Substitutions in an antibody Fv directed at an HMA domain-containing protein

The target is an HMA domain-containing protein from the Terrabacteria group, with the sequence: MTRTYIVEGMKNERAVRRIERALFRIDDISYEINFEQSTVIVFFSKMVDDDKVISAISRAGYRAMRL

The starting Fv, numbered sequentially along its heavy (H:) and light (L:) chains, is: VH: QVQLVQSGAEVKKPGSSVKVSCKASGGTLSNRIVSWVRQAPGQGLEWMGRIAPRAGLANYAQKFQGRVTITADESTSTAYMELSSLRSEDTAVYYCASVDKQNPRLRNALDIWGQGTMVTVSS VL: DIQMTQSPSSLSASVGDRVTITCRASQGISSFLAWYQQKPGKAPKLLIYDASKLQTGVPSRFSGSGSGTDFTFTISSLQPEDIATYYCQQTKNNRLTFGGGTKVEIK

The two are predicted to dock like this:
Amino acid sequence: MTRTYIVEGMKNERAVRRIERALFRIDDISYEINFEQSTVIVFFSKMVDDDKVISAISRAGYRAMRL
Amino acid sequence: QVQLVQSGAEVKKPGSSVKVSCKASGGTLSNRIVSWVRQAPGQGLEWMGRIAPRAGLANYAQKFQGRVTITADESTSTAYMELSSLRSEDTAVYYCASVDKQNPRLRNALDIWGQGTMVTVSS
Amino acid sequence: DIQMTQSPSSLSASVGDRVTITCRASQGISSFLAWYQQKPGKAPKLLIYDASKLQTGVPSRFSGSGSGTDFTFTISSLQPEDIATYYCQQTKNNRLTFGGGTKVEIK
């Protein structure tokens, strides 16, 4: 099960690093960060949990919206 | 093709520390997560921890929490594992292995392995 | 942590035999399971990921199946070069765990 999120403000390497630090801490997912498109693709193990991903990115200081 | 090349074998005394390096050649570690896995003589595989080099964050197996430190230098495409307070039961081959984050179906499967580094702890 | 129980611990078979190895997870891991081959003196090599997907360059005599907690690895026709120890590994979470290994020998 996959979800794509647009991340506002992911404009530089520092932003990518902060977002990856937030996603790294989430168990039971894999992720891909596409800097050029300002997107994050998340692969959930069982049930999609949009709020978990969006909250983690928000704690890193960025706003994510589900596509 | 990315290859993982590890530092050479080491002989250590109990109570000391060892730091093993793992360098990517033919590519970088930026899109990889690097794990360290050890194998004592005649035994199975034991995961020690992993690092996301871009993030600079690691997580560890409970057994090694407090004794192992995993770091990475993204500019040299090198990951490191340091194990402290060595004991004779730490005698093992230490592997680095990585997963390509750009293939999400791998998840946490380790698609590329280093050649291994023998660490012998003897008094 | 998710415990992986692999059986048998060793087996001996003839060239051409079908070999089956099983792996059980202590909790549901969906399809998030990998299989590795380790030949004597060598690093492990990834054969199968996502329970059933063959890694590039891996011979088609190797296969995997299962989901949830019970997984099977099969060599359809054992070859001399398949002498190795085989490991399963759950890939579901970020605290990787391996099965105990299965040593495959030719009798």

All structures and binding effects described here are computed predictions, and none has been measured.

The first variant combines H:Ala55Tyr, H:Gly56Glu and L:Asn93Phe. Predicted affinity decreases sharply. In the starting design, H:Ala55 of CDR-H2 lies against Glu20 and Arg21 on the target's helix, and its backbone hydrogen-bonds to Arg21. H:Gly56 only grazes that arginine, as L:Asn93 does target Asp27 and Asp28. The variant cannot be placed reliably on the target. Tyrosine may be too large for the alanine's site, but any of the three substitutions could be responsible.

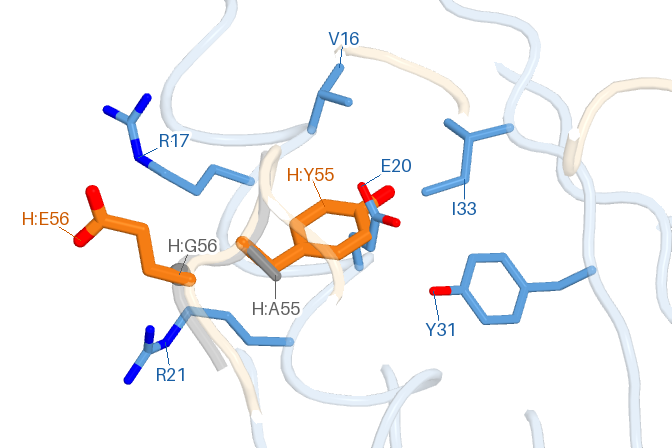
H:Ala55Tyr and H:Gly56Glu are overlaid on the starting pose near target Arg17, Glu20 and Arg21, with old side chains gray, new ones orange and target residues blue. The close-ups each come from a single predicted structure, whose polar contacts are dashed; the text goes by what most predictions agree on, which may be fewer bonds.

With H:Leu57Gln and L:Phe32Val, predicted affinity again falls far below that of the starting design. H:Leu57 rests on target Arg21 and Phe24, while L:Phe32 of CDR-L1 meets target Ser45. One contact residue becomes polar and the other smaller, and no dependable binding mode emerges to show which matters more.

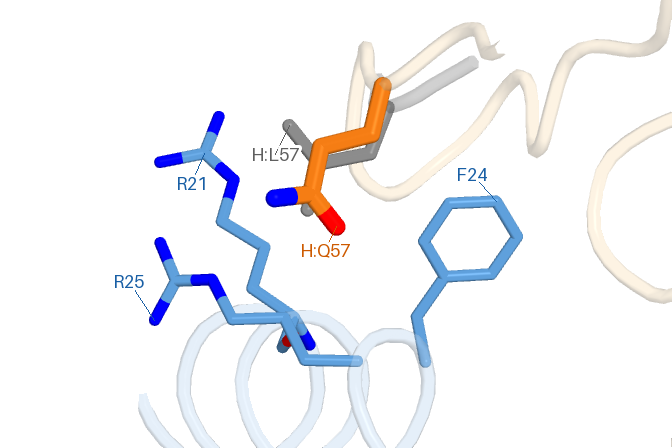
H:Leu57Gln is shown with target Arg21, Phe24 and Arg25.

Introducing H:Arg50Glu, H:Arg107Ser and L:Asn93Leu causes a large decrease in predicted affinity. H:Arg50 normally lies against target Phe24. H:Arg107, in CDR-H3, hydrogen-bonds to the backbone of target Asp28 and Phe43 and contacts Asp28, Ile29 and Ser45. The new complex is too uncertain to interpret, although reversing one arginine's charge and shortening the other could each disturb the interface.

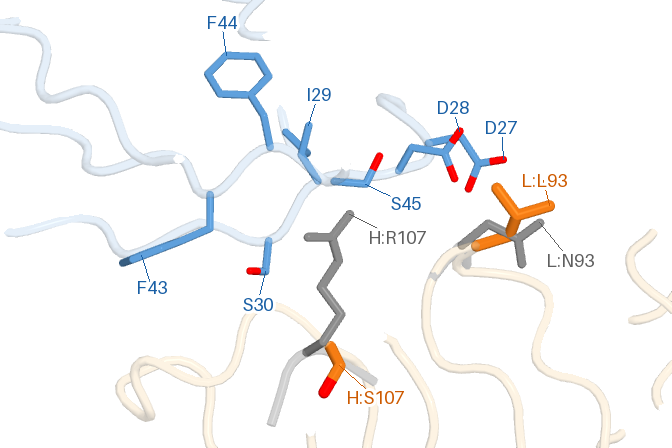
H:Arg107Ser and L:Asn93Leu are superimposed on the starting pose beside target Asp27, Asp28, Phe43 and Ser45.

H:Arg50Ile is tested alone, and predicted affinity drops steeply. The model no longer settles on an orientation for the Fv, so this one substitution is enough to unsettle the complex. Arginine can lay its long chain and flat, charged end against an aromatic ring such as that of target Phe24. Isoleucine is hydrophobic, but probably lacks the reach and shape to replace it.

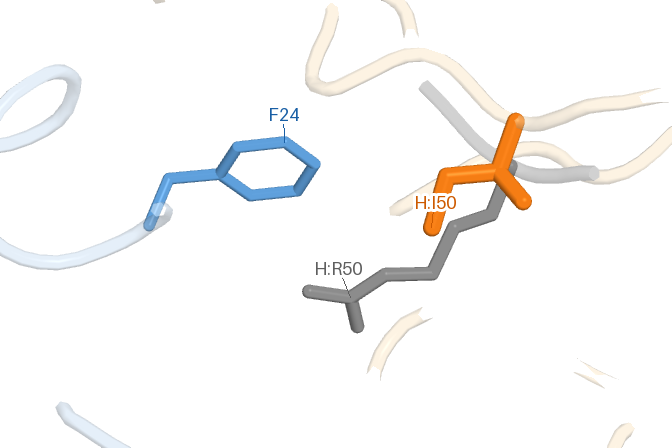
H:Arg50Ile is shown beside target Phe24.

The next variant carries H:Arg54Phe, H:Leu57Trp and L:Asn94Leu. Its predicted affinity is much lower. H:Arg54 ordinarily contacts target Val16 and forms a salt bridge with Glu20, while L:Asn94 of CDR-L3 hydrogen-bonds with the target loop at Ile26 and Asp27. Neither replacement has a polar side chain, and tryptophan adds bulk near target Phe24. With no credible structure for the variant, these possible costs cannot be separated.

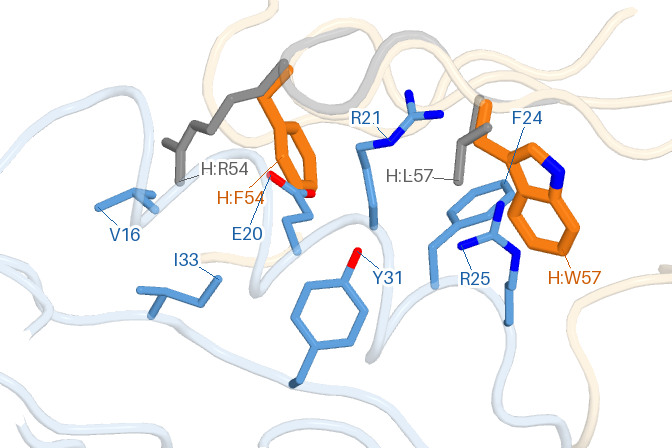
H:Leu57Trp and H:Arg54Phe are laid onto the starting pose near target Val16, Glu20, Arg21 and Phe24.

A large decrease in predicted affinity also follows H:Ile33Leu, H:Pro104Asn and H:Arg107Lys, and the starting design remains the current lead. H:Ile33 of CDR-H1 makes only a glancing contact with target Tyr31, and H:Pro104 of CDR-H3 sits against target Phe43. The variant's position is unresolved. Lysine keeps the charge at H:107 but offers fewer hydrogen-bond donors, and removing proline may loosen the loop; neither explanation is tested separately.

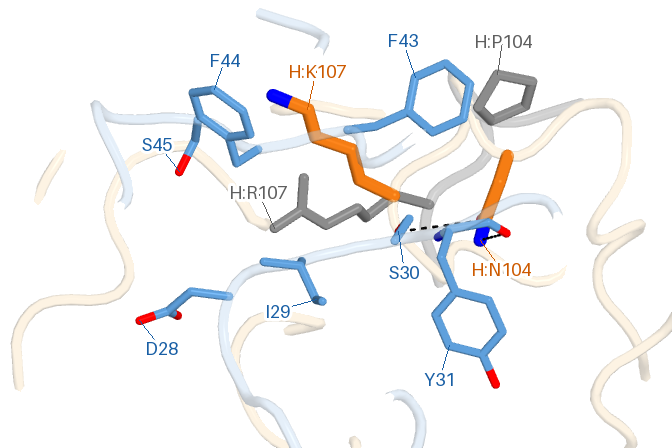
H:Arg107Lys and H:Pro104Asn are shown with target Asp28, Ile29, Phe43 and Ser45.

When H:Arg107Phe is paired with L:Lys92Tyr, predicted affinity increases. H:Phe107 gives up the arginine's hydrogen bonds but covers more of the target's strands, adding Ser30, Phe43 and Phe44 to its packing against Asp28, Ile29 and Ser45. L:Tyr92 loses the lysine's salt bridge to target Asp28, lies against Ser45 and Lys46, and makes a backbone hydrogen bond to Ser45. Nearby, L:Asn94 gains packing and a further hydrogen bond with target Asp27. Broad aromatic contact appears to outweigh the lost polar interactions, though the credit belongs to the pair. This variant becomes the current lead.

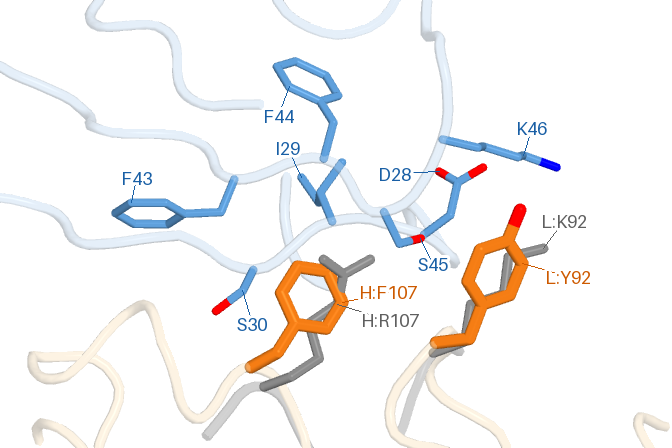
H:Arg107Phe and L:Lys92Tyr are shown with target Asp28, Ile29, Ser30 and Phe43 through Lys46.

Adding H:Arg50Gln, H:Leu57Arg and L:Phe32Arg decreases predicted affinity severely and leaves the binding mode undefined. In the current lead, H:Leu57 touches target Arg21, Phe24 and Arg25, so an arginine here could meet charge repulsion. The variant also removes the ring that meets target Ser45. Losing H:Arg50 from target Phe24 might suffice, however, given the result with isoleucine.

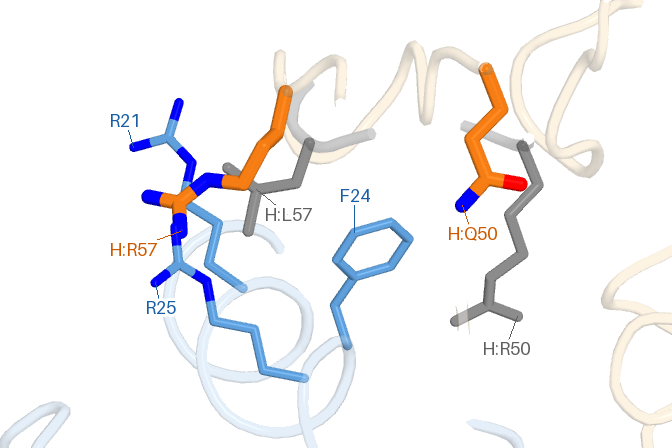
H:Leu57Arg and H:Arg50Gln are shown near target Arg21, Phe24 and Arg25.

For H:Arg54Gln with L:Tyr92Gly, the decrease in predicted affinity is large. Neutral H:Gln54 loses the salt bridge to target Glu20 and only skims the helix. L:Gly92 loses the packing against target Ser45 and Lys46, along with the hydrogen bond to Ser45. Neighbors adjust as well: H:Lys101 trades packing on target Tyr31 for packing on Glu20, and L:Asn94 changes its hydrogen bonding to Asp27. Weakening two separate parts of the interface at once probably explains the loss.

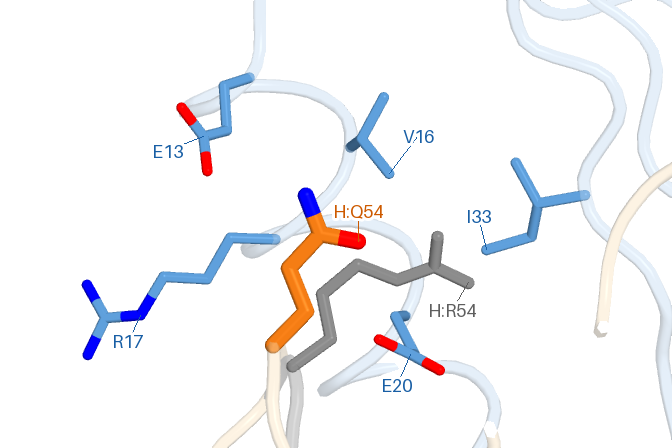
H:Arg54Gln is shown with target Glu13, Val16, Arg17 and Glu20.

Predicted affinity falls heavily with H:Pro104Met, L:Phe32Leu and L:Arg95Ile. The first two substitutions replace rings that meet target Phe43 and Ser45 with more flexible side chains. The third removes a positive charge at the fringe of target Asp27. No trustworthy complex is obtained, so the cause remains open.

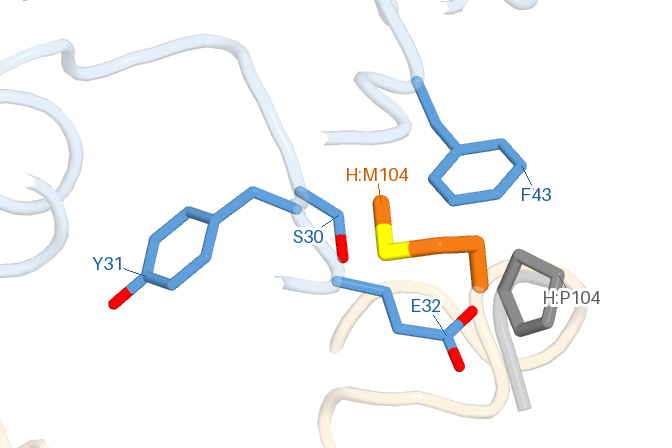
H:Pro104Met is overlaid on the current lead's pose near target Ser30, Tyr31, Glu32 and Phe43.

The single substitution H:Gly56Trp increases predicted affinity. Where glycine scarcely reaches target Arg21, tryptophan lies against Arg17 and makes a backbone hydrogen bond to Arg21. An indole ring is a good partner for arginine, offering both a broad surface and an electron-rich face, which plausibly accounts for the gain. H:Trp56 joins the current lead.

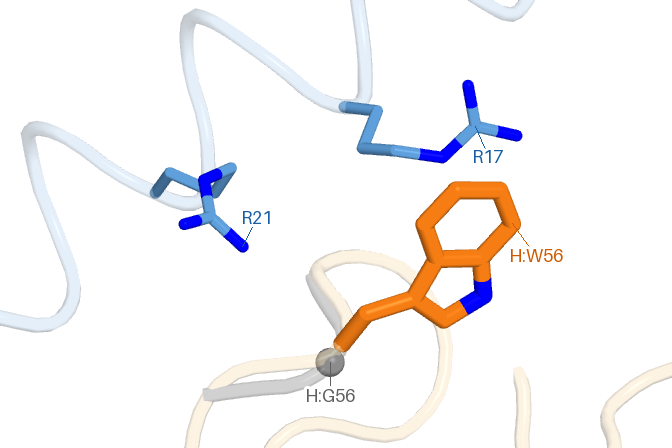
H:Gly56Trp is shown with target Arg17 and Arg21.

Combining H:Leu57Ala, H:Asn59Asp and H:Gln102Ser brings another increase in predicted affinity. H:Ala57 keeps contact with target Phe24 but withdraws from Arg21 and Arg25. H:Asp59 touches Phe24 as the asparagine did, and H:Ser102 largely loses the glutamine's contact with target Glu32. These contacts do not explain the gain, although an added negative charge might suit the arginine-rich helix. All three substitutions are carried forward.

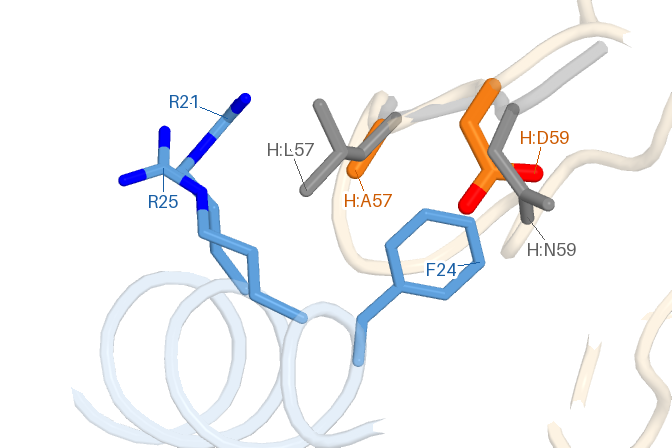
H:Leu57Ala and H:Asn59Asp are shown beside target Arg21, Phe24 and Arg25.

A variant bearing H:Ile51Leu, H:Ala52Asn and H:Pro104Asp shows a steep decrease in predicted affinity and cannot be positioned with any certainty. H:Ile51 is marginal to target Phe24, whereas H:Ala52 sits directly against it and may leave little room for asparagine. Aspartate at H:104 would also put a charge beside target Phe43. Either could be costly.

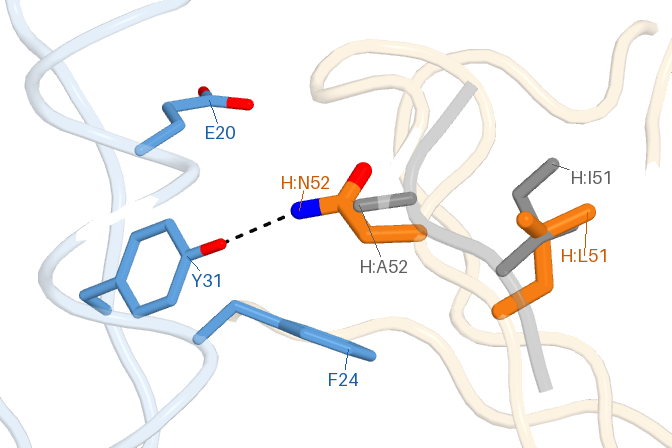
H:Ala52Asn and H:Ile51Leu are shown with target Glu20, Phe24 and Tyr31.

H:Pro104Thr alone leaves predicted affinity essentially unchanged. Threonine contacts target Phe43 just as proline does, suggesting that a compact side chain can serve here without the proline ring. The earlier losses with asparagine, methionine and aspartate all involved other substitutions, so they do not establish a need for proline. The current lead keeps H:Pro104.

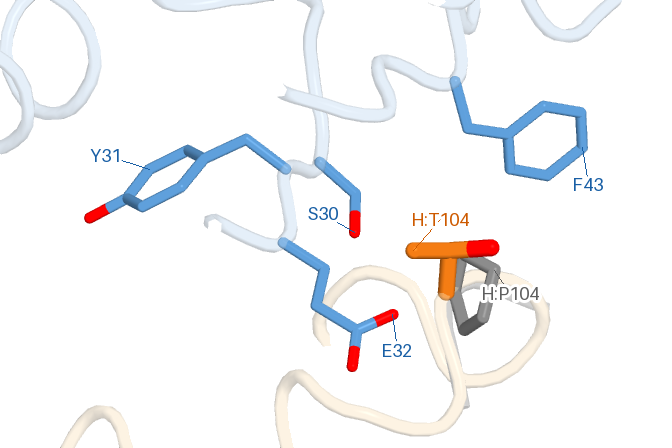
H:Pro104Thr is shown near target Ser30, Tyr31, Glu32 and Phe43.

With H:Lys101Leu, predicted affinity increases. The CDR-H3 lysine forms a salt bridge with target Glu20 and lies against Tyr31; leucine keeps only the Tyr31 contact. A nonpolar side chain may suit this aromatic neighbor while avoiding the cost of stripping water from a charge, and Glu20 still has a partner in H:Arg54. The variant becomes the current lead.

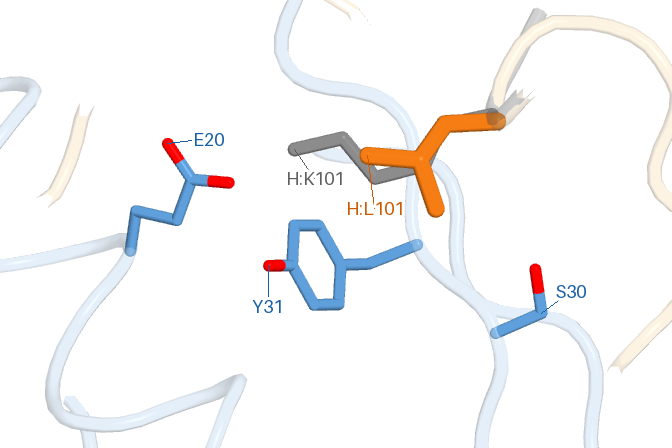
H:Lys101Leu is shown with target Glu20, Ser30 and Tyr31.

H:Ala57Glu makes no appreciable difference to predicted affinity. Glutamate retains contact with target Phe24, reaches Arg21, and forms salt bridges with Arg21 and Arg25. Meanwhile, H:Trp56 loses its backbone hydrogen bond to Arg21. That loss, together with the desolvation of the new charge, may cancel the benefit. Alanine is retained.

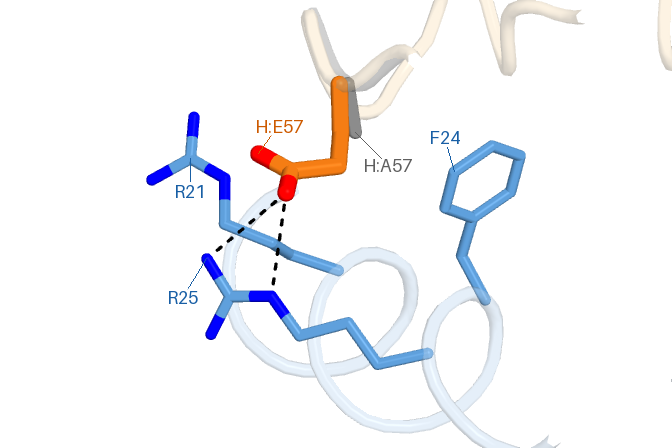
H:Ala57Glu is shown with target Arg21, Phe24 and Arg25.

The best design overall carries H:Gly56Trp, H:Leu57Ala, H:Asn59Asp, H:Lys101Leu, H:Gln102Ser, H:Arg107Phe and L:Lys92Tyr. Its predicted affinity is far higher than that of the starting Fv, and its interface is modelled with confidence.

Its sequence is: VH: QVQLVQSGAEVKKPGSSVKVSCKASGGTLSNRIVSWVRQAPGQGLEWMGRIAPRAWAADYAQKFQGRVTITADESTSTAYMELSSLRSEDTAVYYCASVDLSNPRLFNALDIWGQGTMVTVSS VL: DIQMTQSPSSLSASVGDRVTITCRASQGISSFLAWYQQKPGKAPKLLIYDASKLQTGVPSRFSGSGSGTDFTFTISSLQPEDIATYYCQQTYNNRLTFGGGTKVEIK

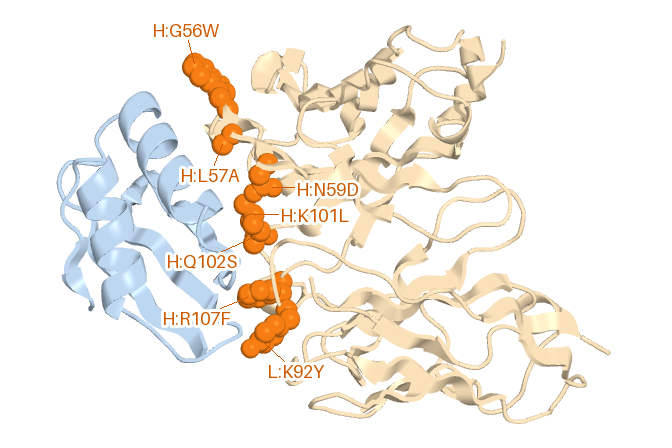
The whole final complex is shown with the target pale blue, the binder pale orange and the side chains that differ from the start as orange spheres.

On the target's helix, the predictions favor enclosing Phe24 with H:Ile33, H:Arg50, H:Ala52, H:Ala57 and H:Asp59. The arginine, which also hydrogen-bonds to the Phe24 backbone in the final design, has the clearest support, while H:57 accepts alanine or glutamate. They also favor a positive H:Arg54 opposite target Glu20, a large aromatic H:Trp56 against Arg17, and backbone hydrogen bonds from H:55 and H:56 to Arg21.

On the target's strands and loops, the predictions favor nonpolar H:Leu101 against Tyr31, a compact residue at H:104 against Phe43, and aromatic rings at H:107, L:32 and L:92 across the surface formed by Asp28 to Ser30 and Phe43 to Lys46. Polar L:Asn94 supplies hydrogen bonds to target Ile26 and Asp27.

The predictions argue most directly against replacing H:Arg50. Enlarging H:Ala52 or H:Ala55, removing the charge at H:54 and replacing L:Phe32 also look risky, although each was tried only alongside other substitutions. Salt bridges are not worth pursuing for their own sake: predicted affinity increases in two variants that give one up, and stays level in a variant that adds them.